# Shaping a nanobody against an excinuclease ATPase subunit

Our target is the excinuclease ATPase subunit from Alteromonadales.

Target sequence: MAVLIFMGVCAFPVSAKDDVRSYLVDDILKTEQAKQILGDEISFYFGTQKHPKIVKTLSFIKTNKKTNAFNKTDLKACQWVFLSAMKQLKQMAINKGGNAVVNIKSNYKNNLTSSNSEFRCGAGVFIAGVALTGDVVKLK

Starting nanobody, numbered sequentially along the chain: DVQLQESGGGLVQAGGSLRLSCAASGSSVSSYMMGWWRQAPGKEREFVARINTAGDIKLADSVKGRFTISIDSAENTLALQMNRLKPEDTAVYYCFAWRGTMYWGQGTQVTVSS

Computed backbone of the complex, before any changes:
Amino acid sequence: MAVLIFMGVCAFPVSAKDDVRSYLVDDILKTEQAKQILGDEISFYFGTQKHPKIVKTLSFIKTNKKTNAFNKTDLKACQWVFLSAMKQLKQMAINKGGNAVVNIKSNYKNNLTSSNSEFRCGAGVFIAGVALTGDVVKLK
Amino acid sequence: DVQLQESGGGLVQAGGSLRLSCAASGSSVSSYMMGWWRQAPGKEREFVARINTAGDIKLADSVKGRFTISIDSAENTLALQMNRLKPEDTAVYYCFAWRGTMYWGQGTQVTVSS
Repeated sequence: MAVLIFMGVCAFPVSAKDDVRSYLVDDILKTEQAKQILGDEISFYFGTQKHPKIVKTLSFIKTNKKTNAFNKTDLKACQWVFLSAMKQLKQMAINKGGNAVVNIKSNYKNNLTSSNSEFRCGAGVFIAGVALTGDVVKLK
Repeated sequence: DVQLQESGGGLVQAGGSLRLSCAASGSSVSSYMMGWWRQAPGKEREFVARINTAGDIKLADSVKGRFTISIDSAENTLALQMNRLKPEDTAVYYCFAWRGTMYWGQGTQVTVSS
């Protein structure tokens, strides 16, 4: 069956705007699931959160993660994809020889925003996405 | 894999209501993200509403407060209740099902007269 809408438009859906919202980092990071996935090898500090003295700055890093919205609410999709992005920050920090990622900010669709308590997530019709930046460092 | 057939379109006066139905065969509607798109003459097709397998609903801003999407698992159907219809709601409405692959119905015409 040719079910594509061909009358003056391409075959795929084109005009669905993402709902971009802020979500609390602690609603997911304080769960047992997040603690098991992230462990305690790497410390994470959002925005201007206070942290121990930096003894070495190693790298600026970015991550951009997506998950499908097939079987999740916006909240659950955004929490899951945020956790996925944090896991990638962890791995990148380890690979660069750091013990922390500081100054973590949201960078969804290159819109850089800083918050000590929230992250930005875009939840669309089919996918949700989170983008983060941060500085890999060694803390005292 | 799933086949979709819309019904319930027609001519209605502005301010009126219509209920579209989308009958699915070959698979359960509960296994898919189900929804509606529409296309008016000379315009790009437009997202209307979808409900995913967790029951989470998204509606286009243009229809929020007026349209309601629902699934009837016993009848294996998807419905779109359209209230307070406006002339700009005039379009062919297409049912879709998504589970990695997109399946579409053939469409049903809705015409809202002023």

Nobody has measured binding here; every structure and outcome we discuss is a computational prediction.

## The nanobody loops around target Phe70 and Phe126

Our first candidate changes the nanobody's Arg50 to Ser, Phe96 to Met and Tyr103 to Phe. Arg50 lies against target Val125 and hydrogen-bonds to its backbone, Phe96 rests on target Phe126, and Tyr103 has no lasting contact. The predicted binding call is greatly weakened relative to the starting design, which remains the current lead. No reliable pose emerges. Serine is probably too short to replace arginine's hydrogen bond, but we cannot separate the three mutations.

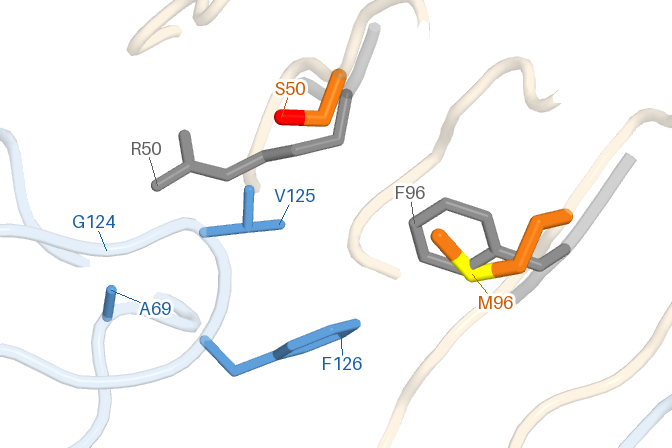
Arg50 to Ser and Phe96 to Met near target Gly124, Val125 and Phe126, with old side chains gray, new ones orange and target residues blue. These views use one predicted model apiece and draw its polar contacts as dashes; some don't hold up in repeat predictions, and the text doesn't count them.

Next come Tyr32 to Trp, Ala54 to Ile and Tyr103 to Ser. In CDR1, Tyr32 only grazes target Phe70; in CDR2, Ala54 meets target Asn71 and Lys72; Tyr103 has no steady partner. This candidate's predicted grip is tighter than before, so it becomes the current lead. The contacts stay the same and do not explain the gain. Isoleucine may cover more of the target loop, though nothing here isolates it.

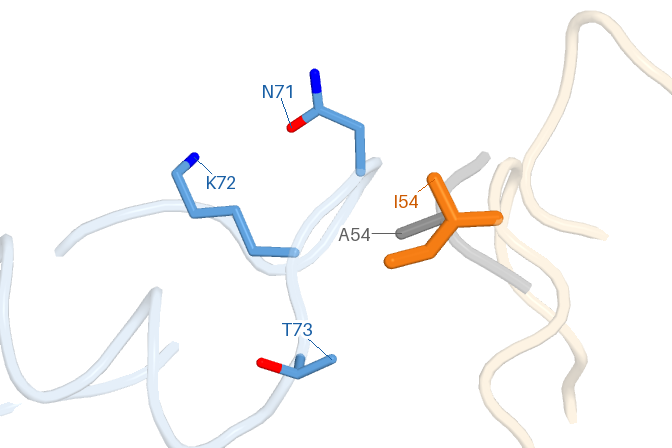
Ala54 to Ile beside target Asn71, Lys72 and Thr73.

Now take Ser31 to Gly with Phe96 to Trp. Ser31 brushes target Phe70, while Phe96, in CDR3, sits against target Phe126. This candidate is likely to bind about as well as the current lead, which we keep. The larger ring reaches target Val125 too, but the nanobody's Met33 loses target Ala69, so gain and loss may cancel.

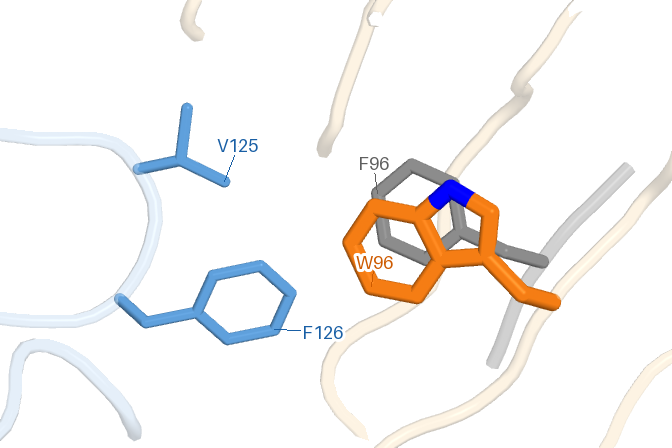
Phe96 to Trp beside target Val125 and Phe126.

Also in CDR3, Trp98 touches both target Phe70 and Phe126. The Trp98 to Tyr candidate, built from the current lead, is predicted to be neither stronger nor weaker, and is set aside. Tyrosine keeps both aromatic partners and hydrogen-bonds to target Asn68, while the nanobody's Trp37 gains target Phe126 and its Ile54 gains target Thr73. Tyrosine seems an adequate substitute, but extra contacts need not mean better predicted binding.

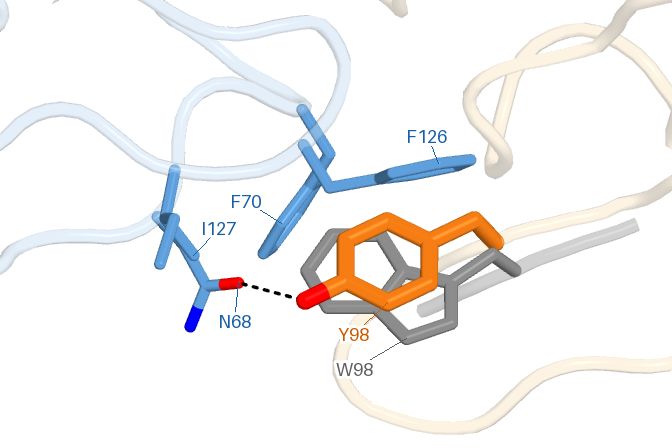
Trp98 to Tyr among target Asn68, Phe70 and Phe126.

Met33, in CDR1, nestles against target Ala69, Phe70 and Phe126. For Met33 to Leu, the computed binding call is unchanged, and the current lead stands. Leucine gives up Ala69 but holds both rings, which suggests that they are the more useful partners.

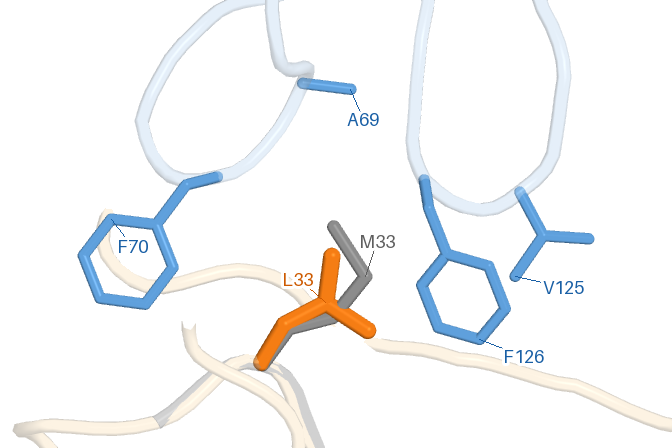
Met33 to Leu near target Ala69, Phe70 and Phe126, with the old binder overlaid on the new pose.

## The charged edge and the aromatic patch

Consider Ser31 to Thr together with Lys58 to Thr. Ser31 is peripheral, whereas Lys58, in CDR2, forms a salt bridge with target Asp74 and leans on target Gly124. The modelled grip is much looser than before, and we keep the current lead. Thr31 still just skims target Phe70, but Thr58 loses the salt bridge and touches target Lys17 instead. That lysine now also lies near the nanobody's Arg50, positive beside positive. The lost charge pairing is the likelier cause, although both mutations are present.

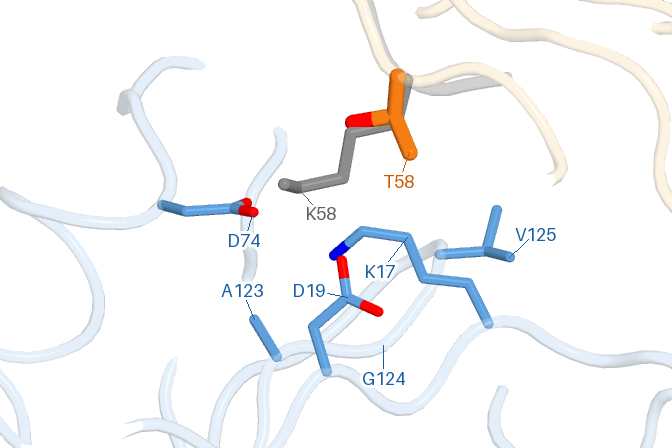
Lys58 to Thr near target Lys17, Asp19, Asp74 and Gly124.

The next candidate combines Ile54 to Gly, Trp98 to Phe and Met102 to Leu. Ile54 covers target Asn71 and Lys72, Trp98 spans the target's Phe70 and Phe126, and Met102 also touches Phe126. It is likely to bind far less avidly than the current lead, and is dropped. Gly54 hardly reaches Asn71, Phe98 loses Phe70, and Leu102 trades Phe126 for target Phe12. Packing thins in several places, and any of them could contribute.

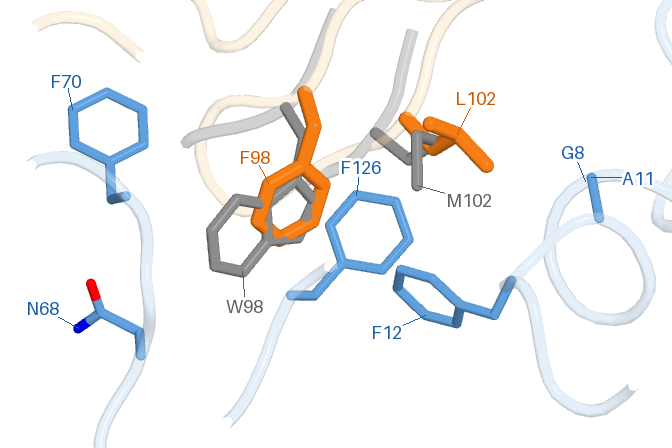
Trp98 to Phe and Met102 to Leu near target Phe12, Phe70 and Phe126.

Back in CDR1, we pair Trp32 to Tyr with Met33 to Leu. Trp32 glances off target Phe70, and Met33 meets target Ala69, Phe70 and Phe126. Built from the current lead, this candidate is predicted to be neither stronger nor weaker, so neither mutation is kept. Tyr32 stays marginal, and Leu33 again holds both rings. Since leucine alone made no difference, Trp32 probably supplied little of the earlier gain.

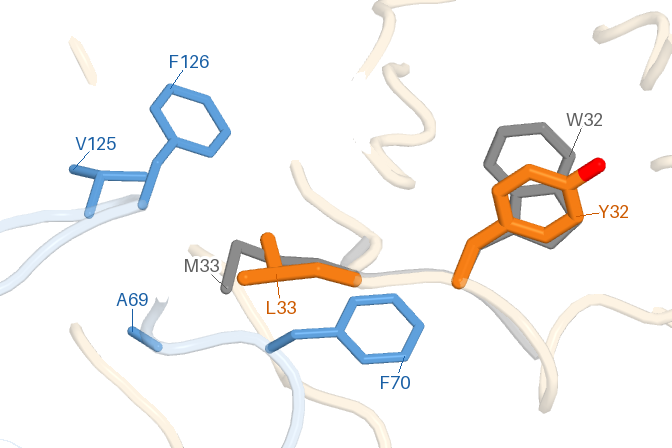
Trp32 to Tyr and Met33 to Leu near target Ala69, Phe70 and Phe126.

What about Met33 to Thr, at that same site against target Ala69 and the two phenylalanines? The predicted binding call is sharply weakened, and the current lead stays. The model cannot place this candidate with confidence. Threonine is short, polar and branched next to the backbone, so it probably cannot fill the hydrophobic space that methionine and leucine occupy.

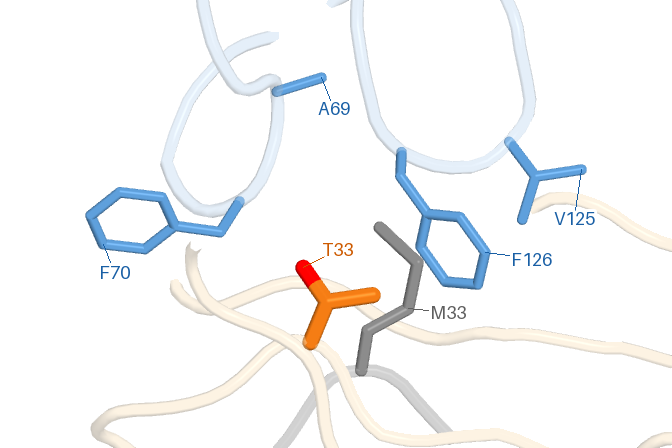
Met33 to Thr near target Ala69, Phe70 and Phe126.

## CDR2 along the target loop from Ala69 to Asp74

The nanobody's Asp56 touches target Thr73 and sits close to another negative charge, target Asp74. With Asp56 to Tyr, the predicted grip is tighter than before, and this candidate becomes the current lead. Tyrosine lies against both Thr73 and Asp74. The single mutation plausibly does two jobs, removing a repulsion and adding a broad packing surface.

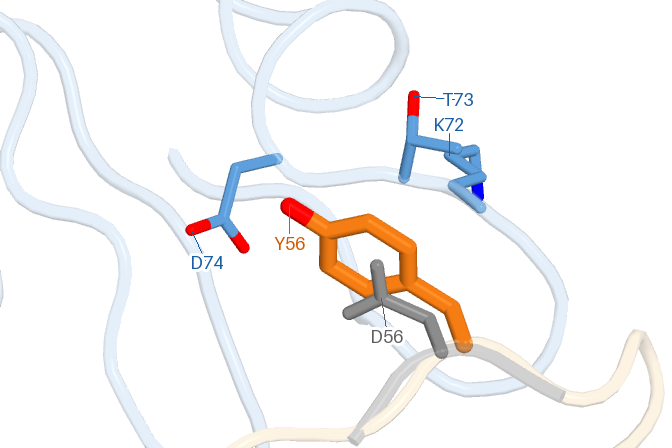
Asp56 to Tyr beside target Lys72, Thr73 and Asp74.

Now we have Met33 to Ile, Asn52 to Tyr and Tyr56 to Asn. Met33 meets target Ala69, Phe70 and Phe126, and Tyr56 covers target Thr73 and Asp74. Asn52 touches Phe70 and hydrogen-bonds to the target backbone at Ala69 and Lys72. This candidate is expected to bind far less avidly than the current lead, and we discard it. There is no trustworthy pose to inspect. A bulky ring at 52 may disrupt those hydrogen bonds, but either companion mutation could also hurt.

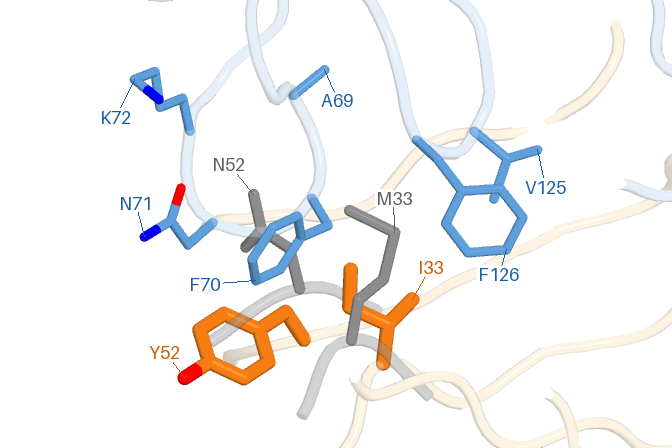
Met33 to Ile and Asn52 to Tyr near target Ala69, Phe70, Lys72 and Phe126.

Another combination is Asn52 to Val, Ile54 to Gly and Lys58 to Arg. Asn52 and Ile54 hold the target loop, while Lys58 pairs with target Asp74, touches Gly124 and hydrogen-bonds to the backbone of Ala123. Derived from the current lead, this is predicted to be much the weaker binder, and is not retained. Its placement is uncertain. Valine's side chain cannot hydrogen-bond and glycine offers little to pack, so we cannot conclude that arginine itself is unsuitable.

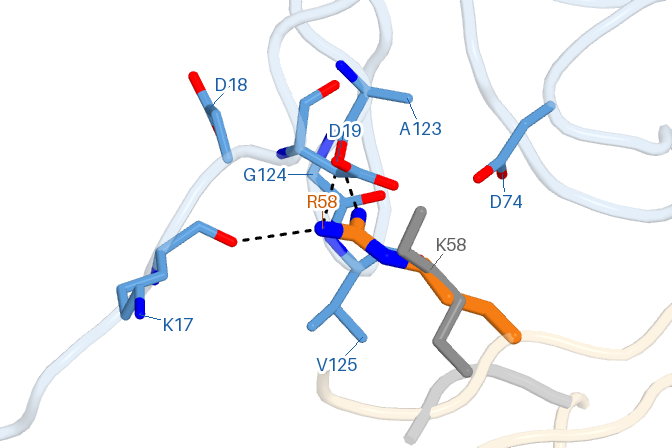
Lys58 to Arg near target Asp19, Asp74, Ala123 and Gly124.

We turn to Thr53 to Asn with Phe96 to Gln. Thr53 rests on target Phe70 and hydrogen-bonds to its backbone through both main chain and side chain; Phe96 contacts target Phe126. The computed binding call is weakened relative to the current lead, which stays. Asn53 still touches Phe70 but shifts its hydrogen bonding to target Asn71, and the nanobody's Asn52 loses Phe70. Gln96 still meets Phe126. The loss might reflect disturbed backbone pairing, or a polar amide against that ring.

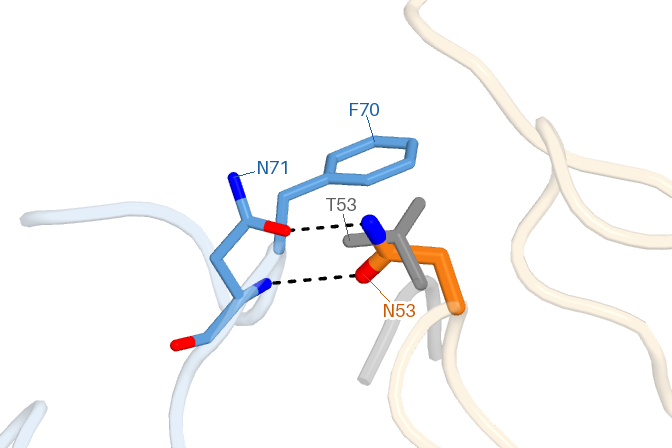
Thr53 to Asn beside target Phe70 and Asn71.

At the same positions, facing target Phe70 and Phe126 respectively, we try Thr53 to Val and Phe96 to Thr. The modelled grip is tighter than before, and both mutations pass into the current lead. Valine, shaped like threonine, keeps the main-chain hydrogen bond to Phe70 and also touches target Asn71. Thr96 has no steady contact, and the nanobody's Met33 loses target Ala69 and Phe70. In the framework, however, Trp37 gains target Phe126, and Arg45 meets target Phe12 and pairs backbones with target Ser15. A smaller residue at 96 may let the framework settle closer, though neither mutation can take sole credit.

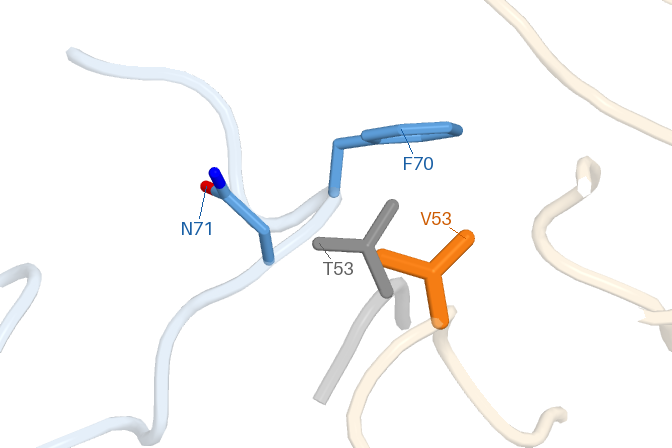
Thr53 to Val beside target Phe70 and Asn71.

## Around target Phe70, Asn71 and Lys72

Here are Ser31 to Ile and Trp98 to Phe. Ser31 makes only glancing contact with target Phe70, while Trp98 bridges that ring and target Phe126. This candidate is likely to bind much less avidly, so the current lead stands. The model finds no dependable pose. Phe98 has now appeared in two large losses, hinting that it lacks the reach of tryptophan or tyrosine, but it is never tested alone.

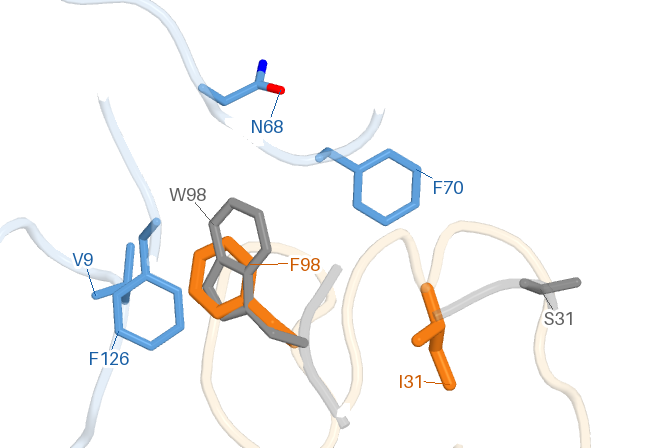
Ser31 to Ile and Trp98 to Phe near target Phe70 and Phe126, with the variant overlaid on the earlier design's pose.

Ile54 to Ser changes only the residue covering target Asn71 and Lys72. Built from the current lead, this candidate is predicted to be the weaker binder, and isoleucine stays. Serine hydrogen-bonds to the backbone of Asn71 but loses Lys72, and the nanobody's Tyr56 moves from target Asp74 toward Lys72. Nonpolar bulk seems worth more here than a hydrogen bond, consistent with both glycine-containing candidates at this position.

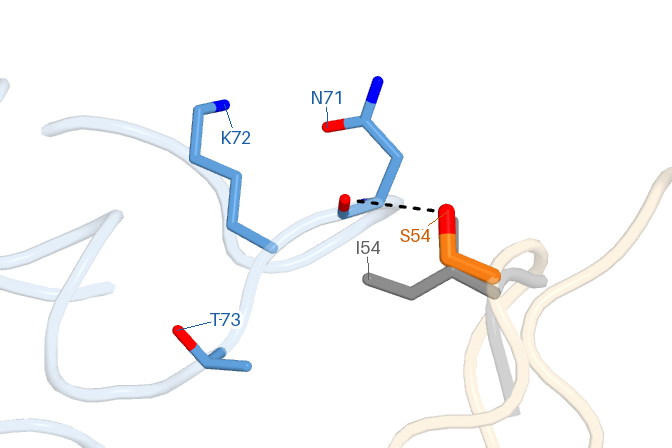
Ile54 to Ser beside target Asn71, Lys72 and Thr73.

Take Asn52 to Gly, Ile54 to Val and Tyr56 to Leu. The original residues line the target loop, with Asn52 bonding to its backbone, Ile54 on Asn71 and Lys72, and Tyr56 on Thr73 and Asp74. The predicted binding call is greatly weakened, and we keep the current lead. No convincing pose forms. Every replacement of Asn52 has ended this way, which points to its hydrogen bonds, although other mutations always come along.

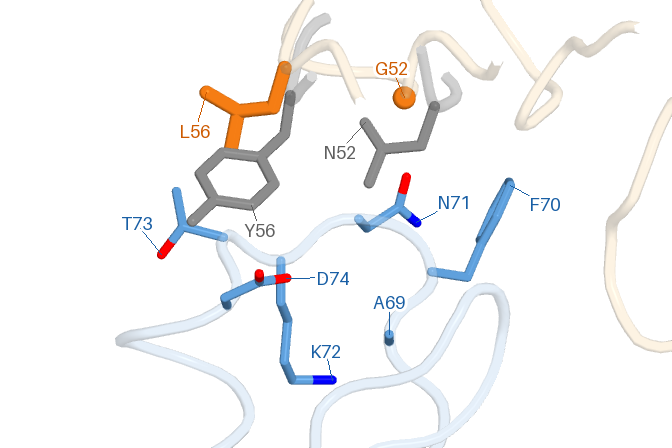
Asn52 to Gly and Tyr56 to Leu along the target loop from Ala69 to Asp74.

## What this target wants

The best design carries Tyr32 to Trp, Thr53 to Val, Ala54 to Ile, Asp56 to Tyr, Phe96 to Thr and Tyr103 to Ser. It is predicted to bind far better than the start, with a confidently modelled interface.

Final sequence: DVQLQESGGGLVQAGGSLRLSCAASGSSVSSWMMGWWRQAPGKEREFVARINVIGYIKLADSVKGRFTISIDSAENTLALQMNRLKPEDTAVYYCTAWRGTMSWGQGTQVTVSS

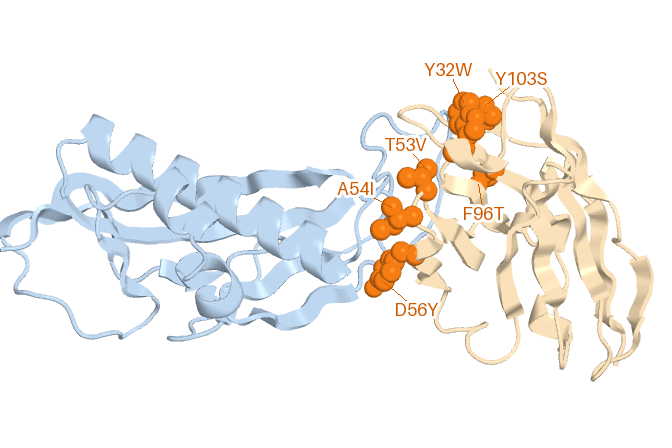
The whole final complex, with the target pale blue, the nanobody pale orange and side chains that differ from the start as orange spheres.

The predictions favor hydrophobic cover for target Phe70 and Phe126: tryptophan or tyrosine at nanobody position 98, methionine or leucine at 33, and the original Met102. Position 96 need not be aromatic, at least alongside Val53. The nanobody's framework residues Trp37, Arg45, Phe47 and Trp104, never varied, line the target stretch from Phe12 to Ala16.

In CDR2, the predictions favor Asn52 for hydrogen bonds to the target backbone, a compact branched residue at 53, nonpolar bulk at 54 and tyrosine at 56. They also favor keeping Arg50 by the backbone of target Val125, and Lys58 paired with target Asp19 and Asp74.

The clearest things to avoid, judging by single mutations, are threonine at nanobody position 33, serine at 54 and a negative charge at 56. Combined mutations add more tentative warnings against replacing Asn52, shortening Arg50, removing the positive charge at 58 or putting phenylalanine at 98.